Researcher: How does a nanobody grip a site that mixes exposed strand backbone, hydrophobic side chains and acidic loops? The target is a bacterial protein annotated as ammonia monooxygenase.

Target sequence: MAKLMEIINGKTFSHIFFCPGCQCGHGVNVKPDNQAPVWTLVGTLDNPTVQPSIRVQSGNEHGPTVCHSFITDGKIQFLSDCTHALAGQTVELPDMDD

Starting nanobody: QVKLEESGGGLVQAGGSLRLSCAASGRTRLIYAMGWFRQTPGKERELVAAIQWVEGDTHYADSVKGRFTISRDNAKSTVYLQMNSLKPEDTAVYYCAAELAIGLPYYWGPGTQVTVSS

Predicted starting complex, target first:
């Protein structure tokens, strides 16, 4: 089961995954021509490793939100600066189809 | 990744009300935010209202504040736009949009026509 999925004709991100900490999608990009930073993706879409870390910043009514993670061998490791409940934890990256 | 279908558009007299619905299907757990844009011929789409899917925070264009209300039903993967005190200038095609990840281009519905007559 794929944990990352390609975005067809994406201009910023080339791939998307479901983040169990934020309960929404996050993107990464491996295409040098896109209008986004370039990550490296190794392994398979079923068991991906993405480098470097992925940092997503947004906000809500209580202030800024941060999700900061590493994806390694199909797992997602949340760093302690995350503002969600999975901060500091490593969990299996969910399959995109479930 | 997601499919969006709008409903609820139509013809209404100025001062009247309409309620638009947009049902999302597919990978709906990816949704970060949903919203409504509108477009008149020859103009670019403009944001009308948006709602963060999990947090529920809302944003409105100045031209609709106090008249329009965005809401969502996460269990039905549906966003609504209640449009009150409608004016002829609100006439447009209204598009539902979904943002699956921050910084990713929106997914769009096919649009629904709203026409406000005097």
């Amino acid at each position: 089961m794929a944990k990352l999925m390609e975005i067809i004709n994406g201009k910023t991100f080339s791939h998307i995954f479901f983040c169990p900490g934020c309960q929404c999608g996050h993107g990464v990009n491996v295409k040098p021509d896109n209008q986004a930073p370039v990550w490296t993706l190794v392994g398979t879409l079923d068991n991906p490793t993405v480098q470097p870390s992925i940092r997503v910043q947004s906000g809500n009514e209580h202030g800024p939100t941060v999700c900061h993670s590493f994806i390694t061998d199909g797992k997602i490791q949340f760093l302690s600066d995350c503002t969600h409940a999975l901060a500091g934890q490593t969990v299996e990256l969910p399959d995109m189809d479930d | 990744q997601v499919k969006l279908e709008e409903s609820g558009g139509g013809l209404v007299q100025a001062g009247g009300s309409l309620r638009l619905s947009c049902a999302a299907s597919g990978r709906t757990r990816l949704i970060y935010a949903m919203g409504w844009f509108r477009q008149t011929p020859g103009k670019e789409r403009e944001l009308v209202a948006a709602i963060q899917w999990v947090e529920g925070d809302t944003h409105y264009a100045d031209s609709v504040k106090g008249r329009f209300t965005i809401s969502r039903d996460n269990a039905k993967s549906t966003v609504y736009l209640q449009m009150n005190s409608l004016k002829p200038e609100d006439t447009a095609v209204y598009y539902c949009a979904a943002e699956l990840a921050i910084g990713l281009p929106y997914y769009w519905g096919p649009g629904t026509q709203v026409t406000v007559s005097s």

Modeller: It needs to reconcile hydrogen bonding, packing and charge. All structures and binding outcomes here are computed, not measured. Numbering is sequential along each chain, not by an antibody scheme.

Researcher: Take Y32L+A101G in the binder. Y32, in CDR1, touches target C24 and hydrogen-bonds to S58; A101, in CDR3, rests against target G25 and H26.

Modeller: That is expected to hurt badly, so the start remains the working design. The mutant has no reliable placement, perhaps because leucine lacks the hydroxyl and glycine loosens the loop.

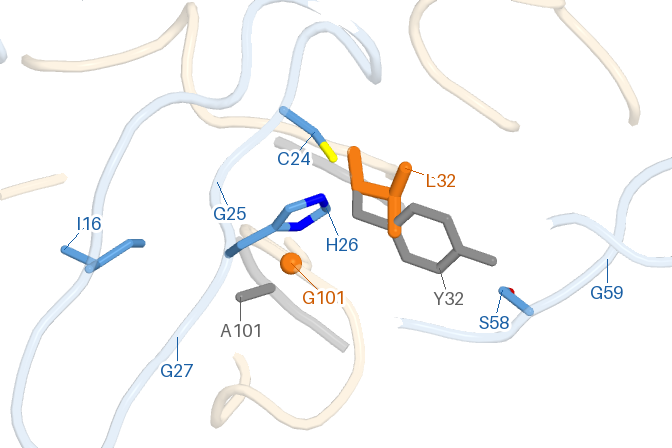
Y32L+A101G near target C24, G25, H26 and S58, with old side chains gray, new ones orange and target residues blue. Each close-up shows one of several predicted models, with close polar atoms joined by dashes; a bond that most other predictions lack is treated as absent in the text.

Researcher: And L100V+L104T, in CDR3? L100 shares a backbone hydrogen bond with target G25, and L104 lies against target I7 and F13.

Modeller: It is expected to hurt. V100 keeps the bond and adds target I16, but T104 loses I7, suggesting threonine is too small or polar. Hydrogen bonds to target E61 and T12 also disappear.

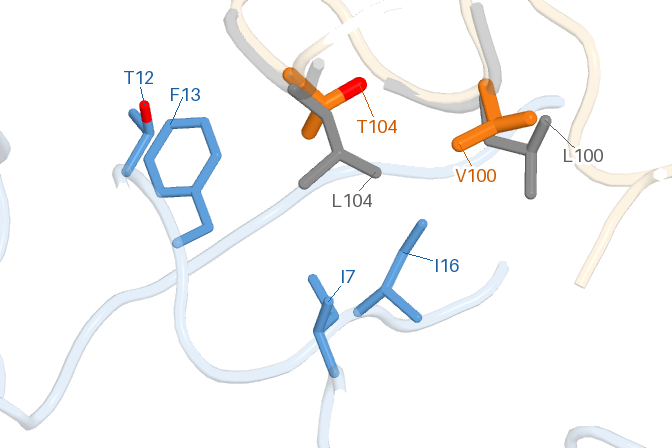
L100V+L104T beside target I7, T12, F13 and I16.

Researcher: What about L30I+A101P? L30, in CDR1, nestles against target F18, G25 and M96 and pairs with the backbone of G25, which A101 also touches.

Modeller: This is expected to hurt greatly. No dependable binding arrangement emerges; branching near the backbone or proline's rigidity may disturb the pairing.

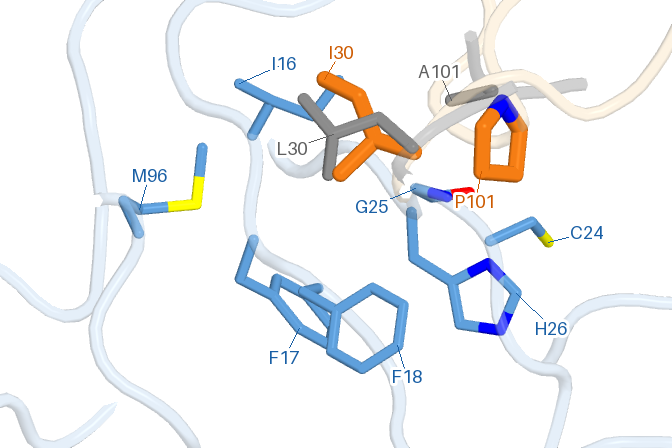
L30I+A101P laid onto the working design's pose, near target F18, G25, H26 and M96.

Researcher: R27K+L100P? R27, in CDR1, touches target M5 and M96, bonds to M96's backbone and forms a salt bridge with D97. L100 pairs with target G25.

Modeller: The pair is expected to hurt severely, leaving the docking uncertain. Lysine keeps the charge, but proline has no amide hydrogen and could break the backbone pairing.

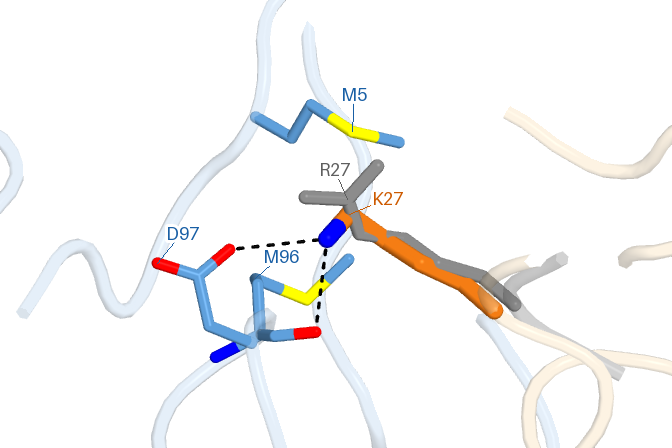
R27K beside target M5, M96 and D97.

Researcher: Y32Q+L100M replaces the ring on target C24 and S58, and the leucine bonded to target G25. What follows?

Modeller: It is expected to hurt a great deal. Without a trustworthy complex, contacts cannot say which change is responsible.

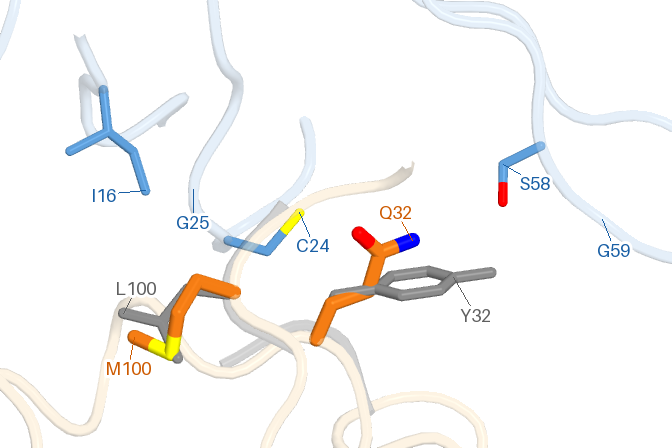
Y32Q+L100M near target I16, C24, G25 and S58.

Researcher: Consider R29I+L104T. R29, in CDR1, touches target F18 and D98 and bonds to D95's backbone; L104 covers target I7 and F13.

Modeller: Together they are expected to hurt heavily, and the binder finds no convincing position. Isoleucine's side chain cannot donate that bond, and threonine may again cover too little.

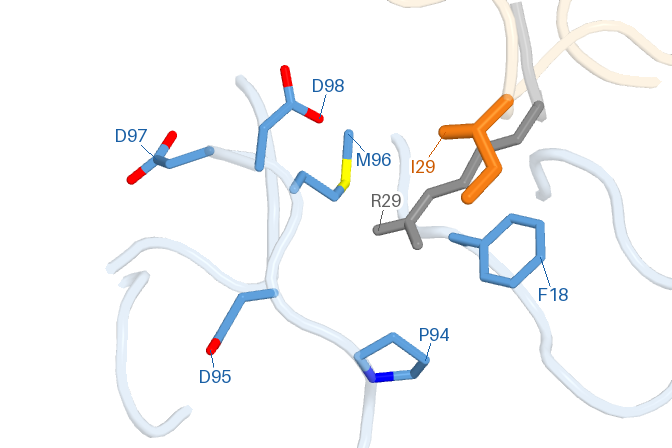
R29I beside target F18, D95 and D98.

Researcher: R27N+A101S? R27 reaches target M5, M96 and D97, while A101 sits against target G25 and H26.

Modeller: This mutant is expected to hurt sharply. Its placement is unresolved, though a hydroxyl might fit poorly in alanine's space.

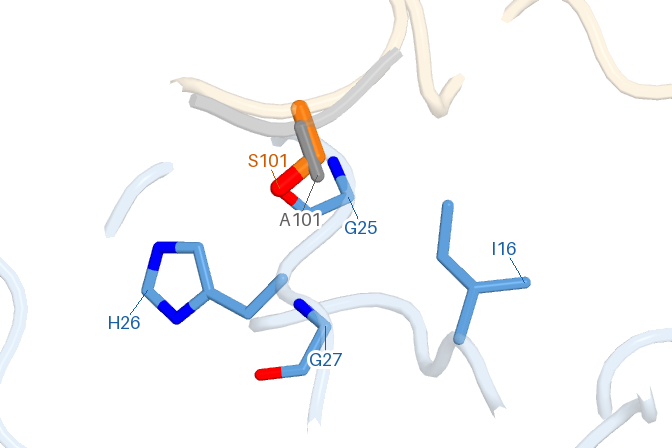
A101S near target I16, G25 and H26.

Researcher: How about Y32R+D57Y? Y32 meets target C24 and S58. D57, in CDR2, touches target N60 and bonds to E61's backbone, close to its negative charge.

Modeller: That is expected to help, and becomes the working design. R32 keeps target C24, while Y57 lies against target N60 and E61 and bonds to H62. Binder E55 gains a bond to target N60; binder Q52 loses one to target G59. Relieving charge repulsion is a plausible reason, though neither change is isolated.

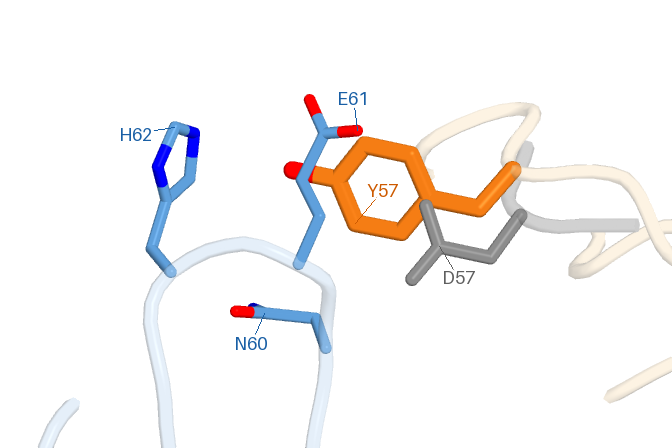
D57Y beside target N60, E61 and H62.

Researcher: Then R32S+Y57D, where R32 contacts target C24 and Y57 engages target N60, E61 and H62?

Modeller: It is expected to hurt. S32 retains C24 and binder Q52 regains its bond, but D57 only grazes N60 and E61, consistent with renewed repulsion.

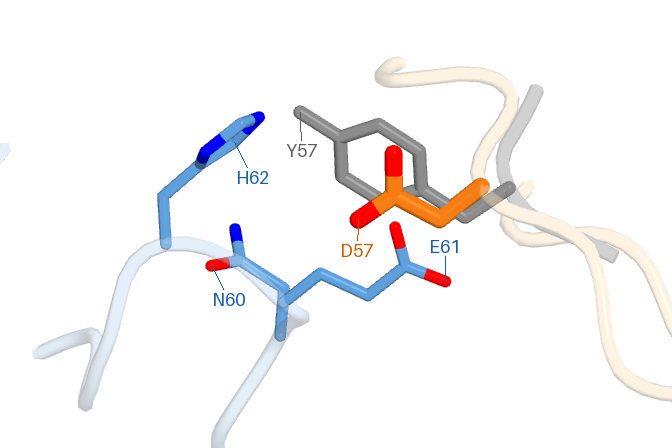
Y57D near target N60, E61 and H62.

Researcher: L100F+I102G? L100 pairs with target G25, and I102, also in CDR3, leans on target V56 and S58.

Modeller: Those changes are expected to hurt badly, with no credible docking. Glycine removes a packing side chain, and phenylalanine may crowd the strand.

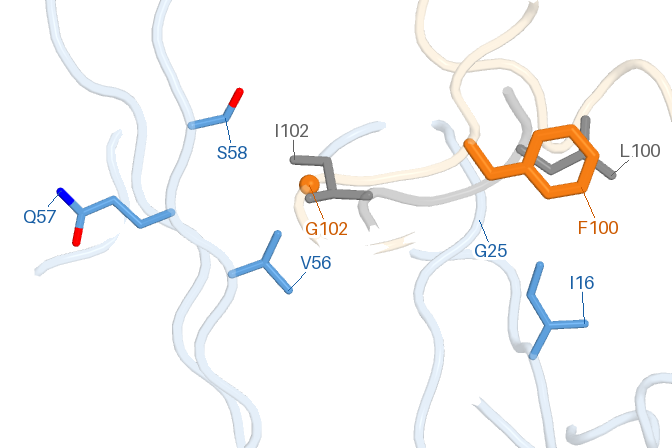
L100F+I102G near target I16, G25, V56 and S58.

Researcher: What of R27H+Y57R? R27 holds target M5, M96 and D97; Y57 contacts target N60, E61 and H62.

Modeller: The combination is expected to help and is carried forward as the working design. H27 keeps only M5, while R57 forms a salt bridge with E61. Complementing that acidic loop may outweigh the lost contacts, although histidine could contribute too.

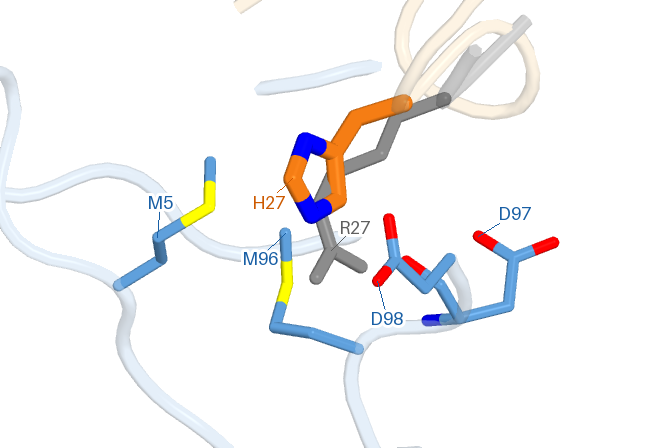
R27H beside target M5, M96 and D97.

Researcher: L100H+L104M alters the leucine bonded to target G25 and the one covering target I7 and F13. How does it fare?

Modeller: It is expected to hurt greatly. Both residues keep those contacts and add target I16, but binder A101 loses its packing against G25. The loop may sit less snugly.

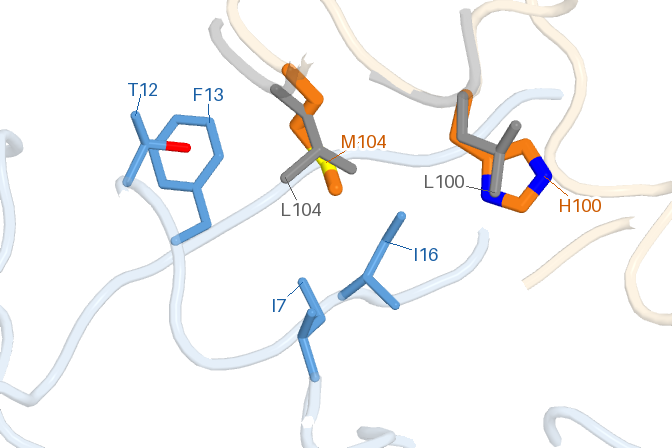
L100H+L104M near target I7, F13 and I16.

Researcher: H27V+I31L, in CDR1? H27 touches target M5, and I31 only brushes target Q23 and C24.

Modeller: This is expected to hurt severely. The contacts are essentially unchanged and do not explain it.

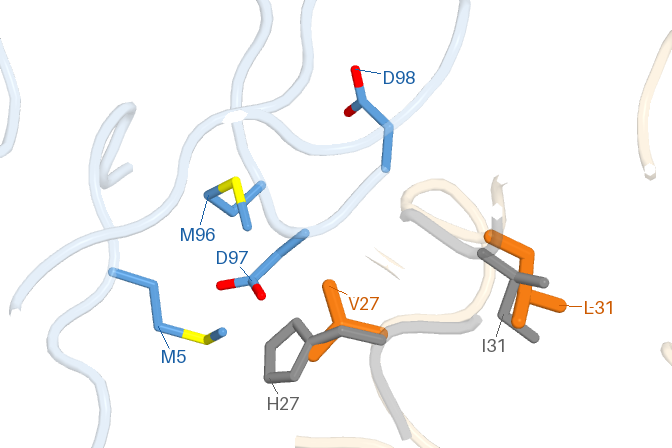
H27V+I31L with target M5, M96 and D97.

Researcher: And G26K+R32W? Binder G26, in CDR1, has no consistent partner. In the working design, R32 touches target C24 and now bonds to S58.

Modeller: The mutant is expected to hurt heavily. K26 finds no lasting contact, W32 touches C24 and S58 without the bond, and binder I102 loses target V56. The bulky ring may displace CDR3.

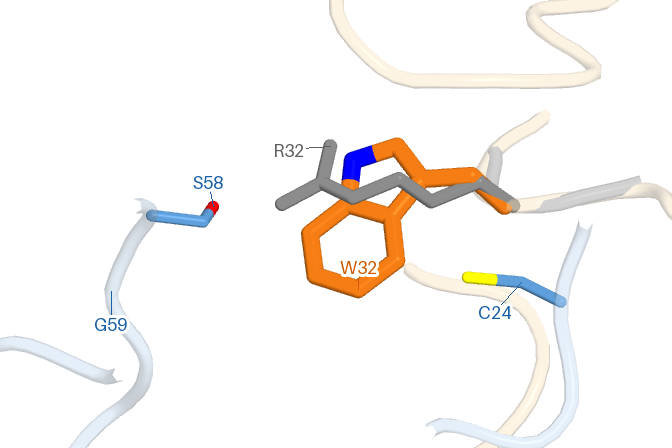
R32W beside target C24, S58 and G59.

Researcher: Take H27R+R29K. H27 meets target M5; R29 lies on target F18 and bonds to D95's backbone.

Modeller: That is expected to hurt. Yet R27 recovers target M96 and D97, and K29 keeps arginine's contacts while adding target M96 and D98. The contacts offer no explanation.

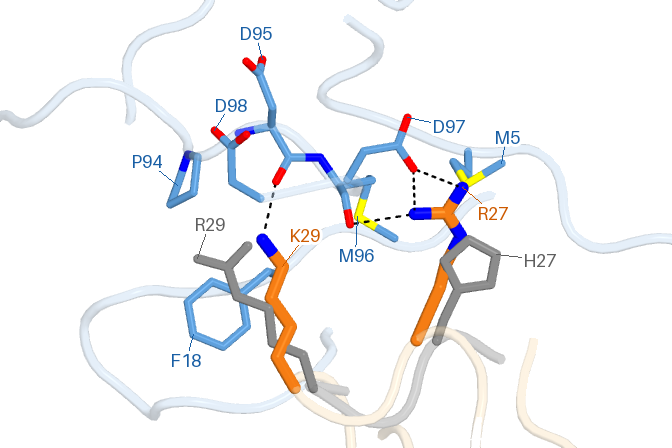
H27R+R29K near target M5, F18, D95, M96 and D97.

Researcher: R29L+R32N? R29 engages target F18 and D95, and R32 target C24 and S58.

Modeller: Replacing both is expected to hurt a great deal. No reliable complex emerges, possibly because shorter, neutral side chains lose reach and attraction to this acidic target.

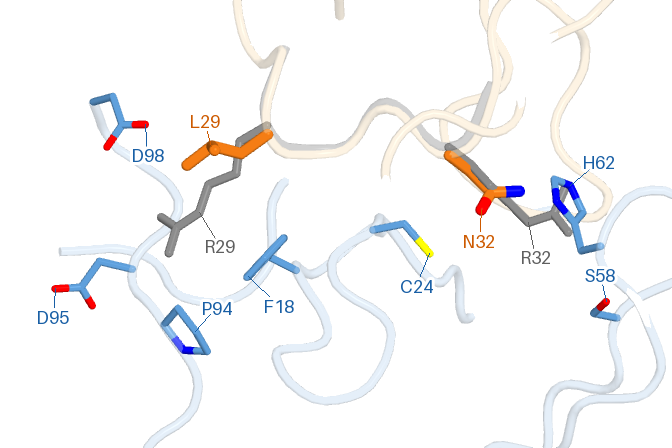
R29L+R32N near target F18, C24, S58 and D95.

Researcher: Which design comes out best overall?

Modeller: The one carrying R27H+Y32R+D57R relative to the start. Together these changes are expected to help greatly, and the predicted interface is confident.

Final sequence: QVKLEESGGGLVQAGGSLRLSCAASGHTRLIRAMGWFRQTPGKERELVAAIQWVEGRTHYADSVKGRFTISRDNAKSTVYLQMNSLKPEDTAVYYCAAELAIGLPYYWGPGTQVTVSS

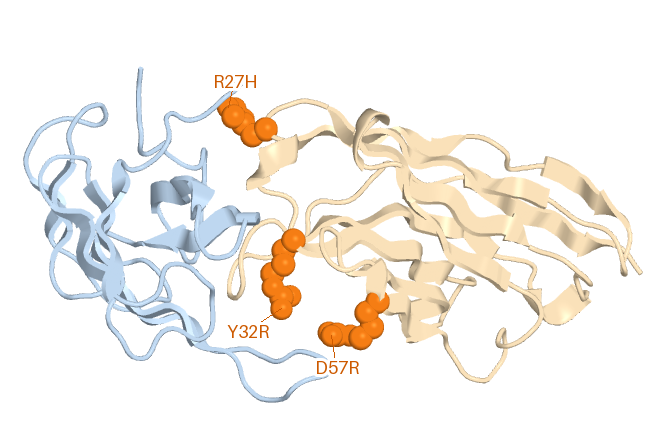
The whole final complex, with the target pale blue, the binder pale orange and side chains that differ from the start as orange spheres.

Researcher: So what does this target want from a binder?

Modeller: The predictions favor backbone pairing with target G25 from binder L30 and L100, surrounded by aliphatic packing: L30 on target I16, F18 and M96, small A101 on G25 and H26, I102 on V56, and L104 on I7 and F13. Around that core, they favor binder H27 against target M5, and arginines at 29, 32 and 57, reaching target D95's backbone, S58 and E61 respectively.

They disfavor an acid facing target E61, proline or glycine in the contacting stretch of CDR3, replacements for L100, and aliphatic residues at binder position 29. Because changes come in pairs, these preferences remain inferences, and added contacts alone do not ensure better predicted binding.